Design review: a 63-residue minibinder against the cell-shape protein CcmA

The target is the integral membrane protein CcmA, involved in cell shape determination, from Paracoccaceae; the sequence shown may be one domain of it.

Target sequence: MAGTVIESDLTVDGNISSPEGAISVKGKVTGDITAKAVDVAGGGQVNGAVNADTVSIQGSQSGSVSCGELSLGATSKVNSQVTAKTMTSEKGAKLVGEVKITGG

Starting binder, the first reference: RDASSGRVRQLSIRRDADGNVVLEFLQYDDDRPFRLTITYNPDTQVEAVVDGDVLRLRAAPAQ

Computed backbone of the complex, before any changes:
């Protein structure tokens, strides 16, 4: 799998842009992420706007999410405004905030 | 720090008008190149490690 990993010991205070690539967050990002795919791993934390074609969250996210497909894992904690074409969630996922599912 | 290996190439490192670090890489997905740009607070020291096709960004040791 090609892409970029923000390791668990790194805190990024800033922005990450890879519109055609994948970003996996194990650490912490405060700021905005634009990518083709974003994965917030268990233990990972993103505070800011996430813009991607697909977003998968096992960890924490707050701020906003705009994507095509959103997948929330069982351990996810999301406190955000969400706009997505589709959304799936596992049992146990937590989501607080306004959600718009556009259907495509 | 410069990290260039195999399917990942560091293109540039610079400062923006706000004093943040702007770091750019070129990566490959099969035959297709794509760009990563990361802008971050200069108090953070970032080490880039190439693991096959994956670019791993981690905290650099204090010096």
């Amino acid at each position: 799998m090609a892409g970029t990993v923000i390791e668990s010991d790194l805190t990024v205070d800033g922005n990450i842009s890879s519109p055609e690539g994948a970003i996996s967050v194990k650490g912490k990002v405060t700021g905005d992420i634009t990518a083709k795919a974003v994965d917030v791993a268990g233990g990972g934390q993103v505070n800011g706007a996430v813009n991607a074609d697909t977003v998968s969250i096992q960890g924490s996210q707050s701020g906003s999410v705009s994507c095509g497909e959103l997948s929330l894992g069982a351990t996810s904690k999301v406190n955000s405004q969400v706009t997505a074409k589709t959304m799936t969630s596992e049992k146990g996922a937590k989501l607080v905030g306004e959600v718009k599912i556009t259907g495509g | 720090r410069d990290a260039s290996s195999g399917r990942v190439r560091q293109l540039s490192i610079r400062r923006d008008a706000d004093g943040n670090v702007v770091l750019e890489f070129l990566q490959y997905d099969d035959d297709r190149p794509f760009r990563l740009t990361i802008t971050y607070n200069p108090d953070t020291q970032v080490e880039a490690v190439v693991d096959g096709d994956v670019l791993r960004l981690r905290a650099a040791p204090a010096q």

Every structure described here is a computer prediction, and every verdict on binding is computed from such structures, not measured at the bench.

Trial 1 makes the replacements Y28R/L36N/R58N. Applied to this binder, they yield a much looser predicted binder of the target. In the reference, L36 on strand 3 lies against the target's T4 and S18, R58 on strand 5 covers the target's E7, and Y28 on strand 2 only grazes A2. The model no longer places the variant with confidence. A likely contributor is L36N, which puts a polar amide where a greasy side chain had been. The reference stays.

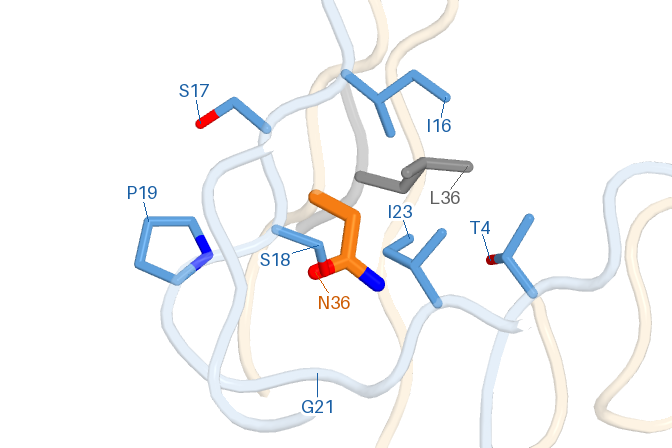
Binder replacement L36N, laid onto the earlier design's pose, with the old side chain gray, the new one orange and target residues including T4, I16 and S18 blue. Throughout, dashed lines are the polar contacts of just the one model drawn; the text goes by what most predictions agree on, which may be fewer bonds.

Trial 2 tests Y28W/T37R/D53E. Following these replacements, predicted binding to the target is greatly reduced. T37, in the middle of strand 3, pairs backbone to backbone with the target's S17, while D53, in a loop, sits against A2. The variant has no dependable predicted placement. One plausible problem is the bulk and charge of arginine at 37, a position held by a small threonine. The reference is unchanged.

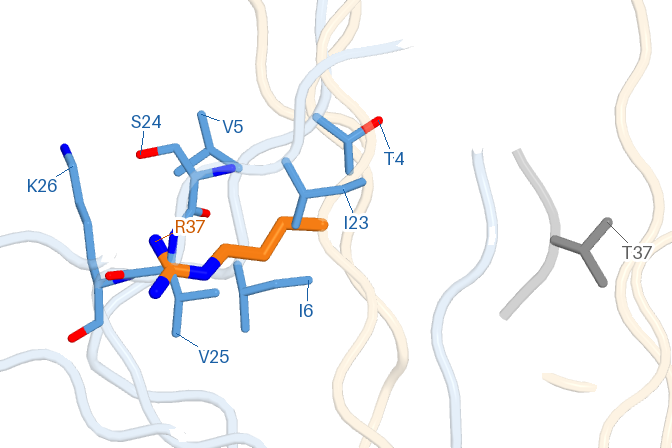
Binder replacement T37R, laid onto the earlier design's pose, near target residues T4, I6, I23 and K26.

Trial 3 carries L36F/V54N/L57V/R58Y. The set leaves the binder a far weaker one by prediction. L57 on strand 5 reaches the target's T4 and I6 and shares backbone hydrogen bonds with V5 and E7; V54, earlier on that strand, makes only light contact with G3 and V5. Confidence in the docked arrangement is lost. Valine is shorter than leucine, so L57V may fill the space beside T4 and I6 less well, though four changes arrive together. The reference holds.

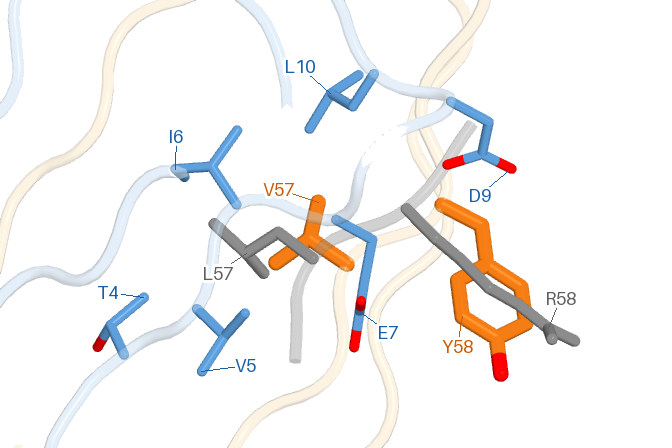
Binder replacements L57V and R58Y, laid onto the earlier design's pose, near target residues T4, I6 and E7.

Introduce N41R/V54N/L55Y/R56D in trial 4, and what you get is a steep predicted decline in binding. R56 on strand 5 forms a salt bridge with the target's E7, despite having K26, a like charge, close by. Neighboring L55 pairs with the backbone of G3 and V5 and touches T4, and N41, in a loop, pairs with D13. None of these contacts can be relied on in the variant. R56D probably hurts by setting a negative charge near E7. The reference remains in place.

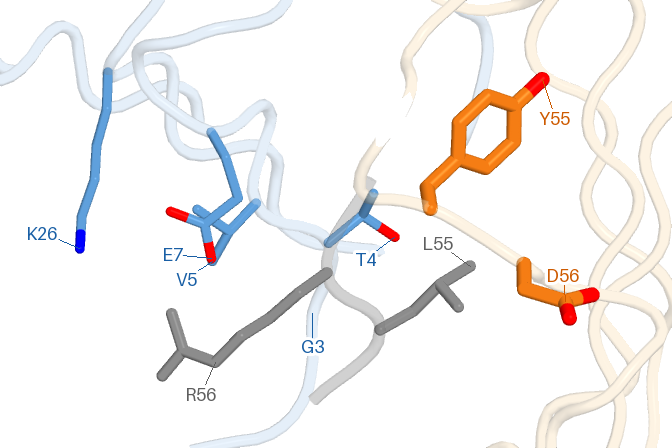
Binder replacements L55Y and R56D, laid onto the earlier design's pose, near target residues G3, T4, E7 and K26.

Trial 5 brings F34H/L36F/L57K/R58Q. Following them, this binder is predicted to bind the target much more weakly. F34, at the start of strand 3, covers the target's A2, E20 and G21; L36 and L57 both touch T4, and L57 also reaches I6. The model finds no trustworthy placement for the variant. L57K puts a charge where a greasy side chain met I6, a probable cost. The reference carries on.

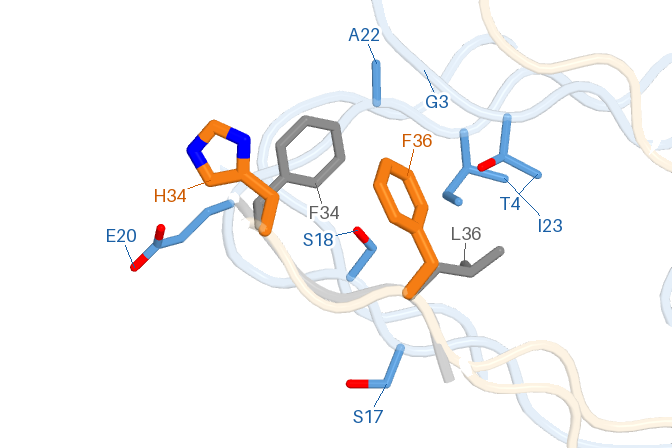
Binder replacements L36F and F34H, laid onto the earlier design's pose, near target residues T4, S18 and E20.

Trial 6 combines R1S/D43R/D53N. Applied to this binder, they yield a tighter predicted binder of the target. Residues 1 and 43 are in loops and have no steady target contact before or after. At position 53, asparagine keeps the contact with the target's A2 while removing a negative charge. The contacts do not explain the gain, and no single replacement can claim it. All three are carried forward in the new reference.

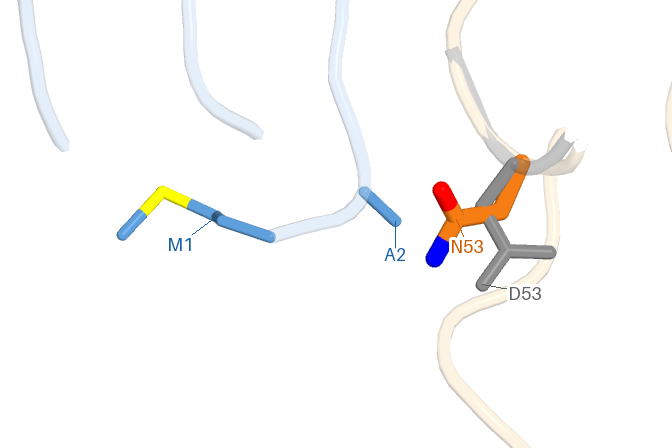
Binder replacement D53N beside target residues M1 and A2.

Trial 7 adds P33R/L36F/L57M to that reference. Following these replacements, predicted binding to the target is sharply reduced. F36 keeps T4 and S18 and gains the target's I16 and I23. M57 keeps its backbone pairing with V5 and E7 and its contact with I6, but loses T4. Elsewhere, F34 loses G21 and N53 loses A2. The larger ring at 36 may disturb its surroundings, but the contacts do not account for so large a drop. The reference is kept.

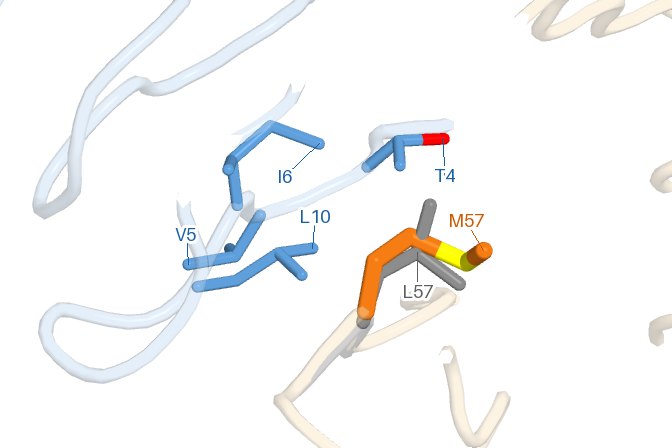
Binder replacement L57M near target residues T4, V5, I6 and L10.

Trial 8 tries F34M/L36Y/Y40W/R56S. This leaves the binder a far weaker one by prediction. Y40, on strand 3, only brushes the target's V12, D13 and G14, whereas R56 holds its salt bridge with E7. The predicted complex is too uncertain to read new contacts from. Serine carries no charge, so R56S cannot keep that salt bridge, which may be part of the loss. The reference stands.

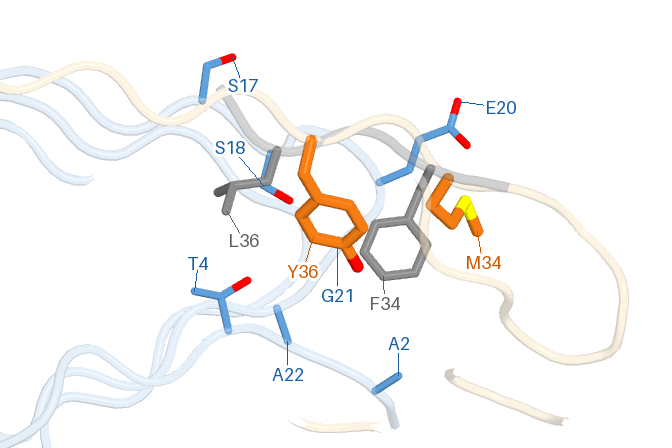
Binder replacements L36Y and F34M near target residues A2, T4, S18 and G21.

Introduce R35M/L36H/I38L in trial 9, and what you get is a large predicted decline in binding. These are neighbors on strand 3: R35 makes a hydrogen bond from its backbone to the target's S18, L36 rests against T4 and S18, and I38 lies against V12 and I16. The variant's placement is unreliable. The polar ring of L36H is probably a poor substitute for leucine. The reference does not move.

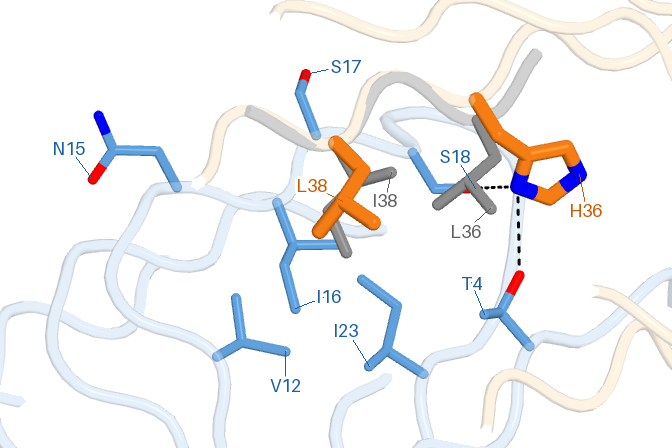
Binder replacements L36H and I38L near target residues T4, V12, I16 and S18.

Trial 10 applies Y28K/L36F/N41S/V54H. Following them, this binder is predicted to bind the target much more weakly. In the reference, N41 both pairs with the target's D13 through the backbone and sits against it, while Y28 and V54 make only slight contacts near the target's first strand. No firm binding arrangement emerges. Serine is smaller than asparagine and may cover D13 less well, but the cause cannot be separated. The reference is retained.

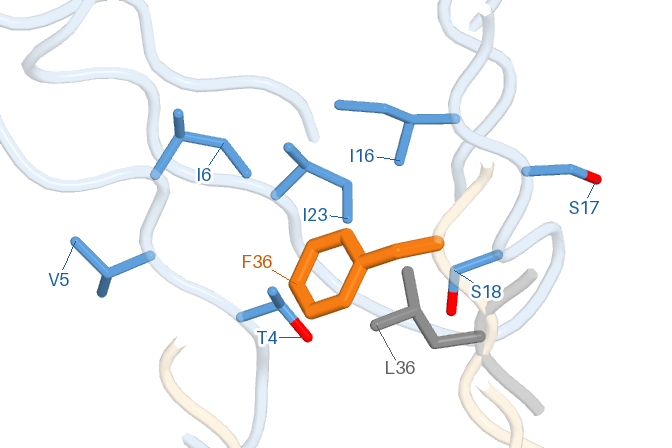
Binder replacement L36F, laid onto the earlier design's pose, near target residues T4, I16, S18 and I23.

Trial 11 introduces L36K/I38Y/L57I/A59L. Applied to this binder, they yield a much looser predicted binder of the target. A59, at the end of the strand 5 contacts, hydrogen-bonds from its backbone to the target's D9 and lies against it. The model cannot settle where the variant sits. L36K places a charge at a position where leucine makes greasy contact, a likely penalty. The reference is untouched.

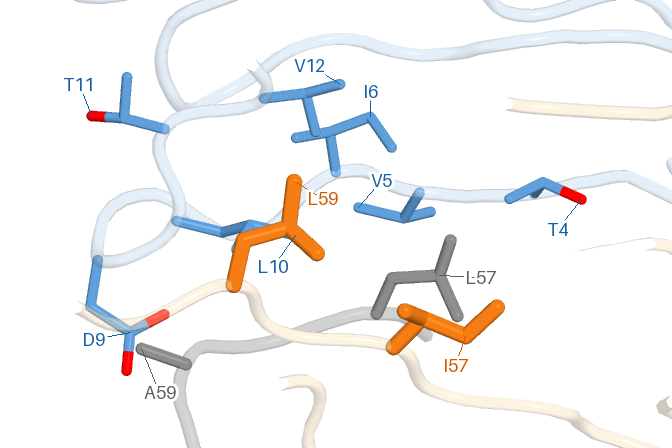
Binder replacements L57I and A59L, laid onto the earlier design's pose, near target residues T4, I6, D9 and L10.

Trial 12 makes S4R/F34S/V46I/A48P. Following these replacements, predicted binding to the target is enhanced. S34 only skims the target residues that F34 covered, and I46 on strand 4 keeps V46's contact with L10. Residues 4 and 48 have no steady contact either way. Q27 gains A2, and D29 gains contact with M1, including a side-chain hydrogen bond to its backbone. Against that, R35 loses its bond to S18, L36 loses S18 and I38 loses firm contact with V12. The new contacts near the target's start may help, but no one replacement earns the credit. All four join the reference.

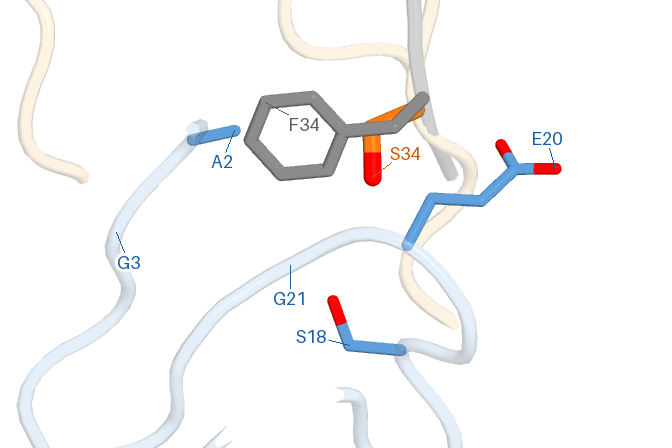
Binder replacement F34S near target residues A2, S18, E20 and G21.

Trial 13 tests Q27M/I38L/T44S. This leaves the binder a weaker one by prediction, though the drop is less severe than most so far. Q27, on strand 2, uses its side chain to hydrogen-bond with the backbone of the target's G3 and with T4. M27 keeps only the contact with A2. L38 rests against I16, S44 gains hydrogen bonds to the backbone of T11 and D13, R35 regains its bond to S18, and L55 touches T4. Methionine cannot replace glutamine's hydrogen bonds, which may outweigh these gains. The reference stays put.

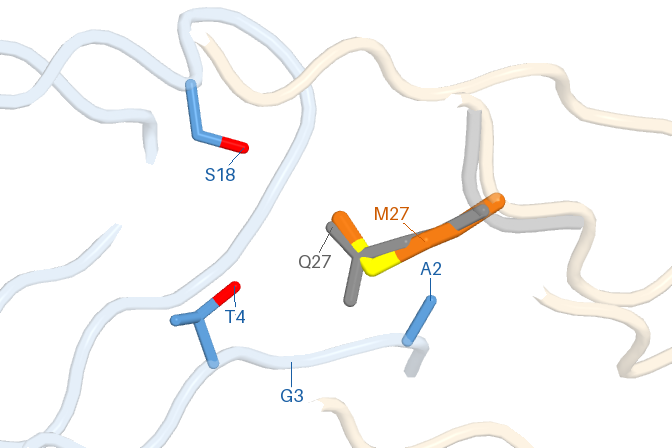
Binder replacement Q27M near target residues A2, G3, T4 and S18.

Introduce R35H/I38S/N41A in trial 14, and what you get is a severe predicted decline in binding. All three binder residues lie along or just beyond strand 3, where I38 now makes light contact with the target's V12, N15 and I16. The variant is left without a convincing placement. I38S removes greasy bulk facing V12 and I16, a probable weakness. The reference persists.

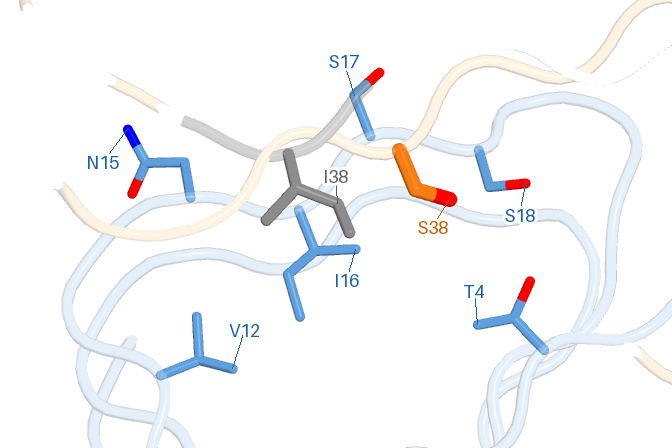
Binder replacement I38S near target residues V12, N15 and I16.

Trial 15 makes Q27Y/L55M/R58Q. Following them, this binder is predicted to bind the target much more weakly. Y27 still touches A2 but loses the hydrogen bonds to G3 and T4. M55 keeps its backbone pairing with G3 and V5, and Q58 still covers E7. N53 gains a backbone pairing with G3, while D29 no longer rests against M1 and A59 no longer touches L10. Loss of the glutamine's hydrogen bonds is a plausible reason. The reference is again kept.

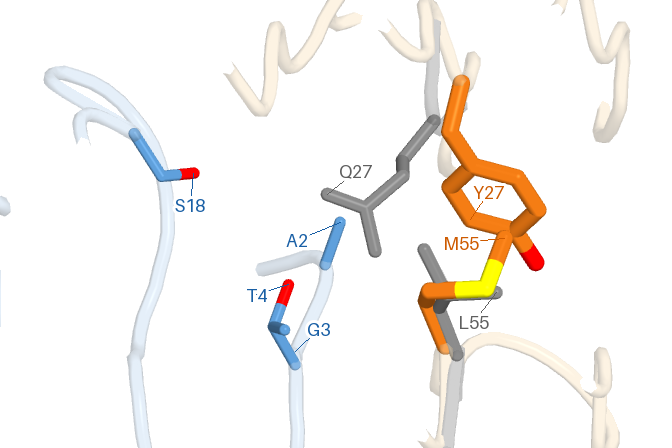
Binder replacements L55M and Q27Y near target residues A2, G3, T4 and S18.

Trial 16 applies D29S/S34G/N53H/L57T. Applied to this binder, they yield a much looser predicted binder of the target. D29 had bonded to the backbone of the target's M1, and L57 had joined greasy contact with I6 to backbone pairing with V5 and E7. Neither survives as a confident contact. Threonine is smaller and more polar than leucine, so L57T probably weakens the contact with I6. The reference is not replaced.

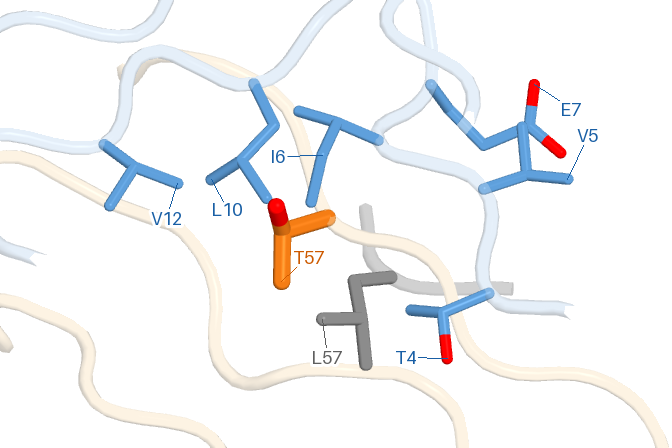
Binder replacement L57T, laid onto the earlier design's pose, near target residues T4, I6, E7 and L10.

The best design is therefore the one from trial 12, with R1S/S4R/F34S/D43R/V46I/A48P/D53N relative to the start. It is predicted to bind far better than the starting binder, in a confidently modelled complex.

Final binder: SDARSGRVRQLSIRRDADGNVVLEFLQYDDDRPSRLTITYNPRTQIEPVVDGNVLRLRAAPAQ

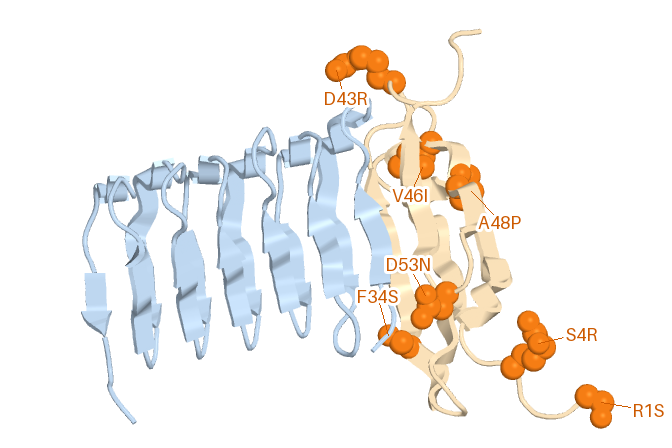
The whole final complex, with the target pale blue, the binder pale orange and the side chains that differ from the start shown as orange spheres.

What this target wants, as far as the predictions favor anything, is a binder that lines up two strands against it and keeps their side chains matched. On strand 5, L55, L57 and A59 supply backbone hydrogen bonds to G3, V5, E7 and D9. Position 57 favors leucine against T4 and I6: sets carrying valine, isoleucine, methionine, threonine or lysine there all fall well short. R56 suits E7 by charge, and sets with aspartate or serine there fail. R58 is also best left alone, though its separate value is unproven.

On strand 3, T37 and T39 pair with S17 and N15, and N41 continues the pairing to D13. Position 36 favors leucine: phenylalanine, tyrosine, histidine, asparagine and lysine all appear only in much weaker sets, even where phenylalanine gains contacts. A greasy residue at 38 seems sensible, with isoleucine the safest choice. On strand 2, keep a side chain at 27 that can hydrogen-bond with G3 and T4, as glutamine does, and keep D29 near M1.

There is more freedom at 34, where serine is tolerated within a better set, and at 46, where isoleucine maintains contact with L10. Asparagine at 53 also belongs to an improved set. Avoid charge or lost bulk at the leucine positions, and avoid reversing the charge facing E7. Because the replacements were always tested in groups, these are preferences to build on, not proven effects of single residues.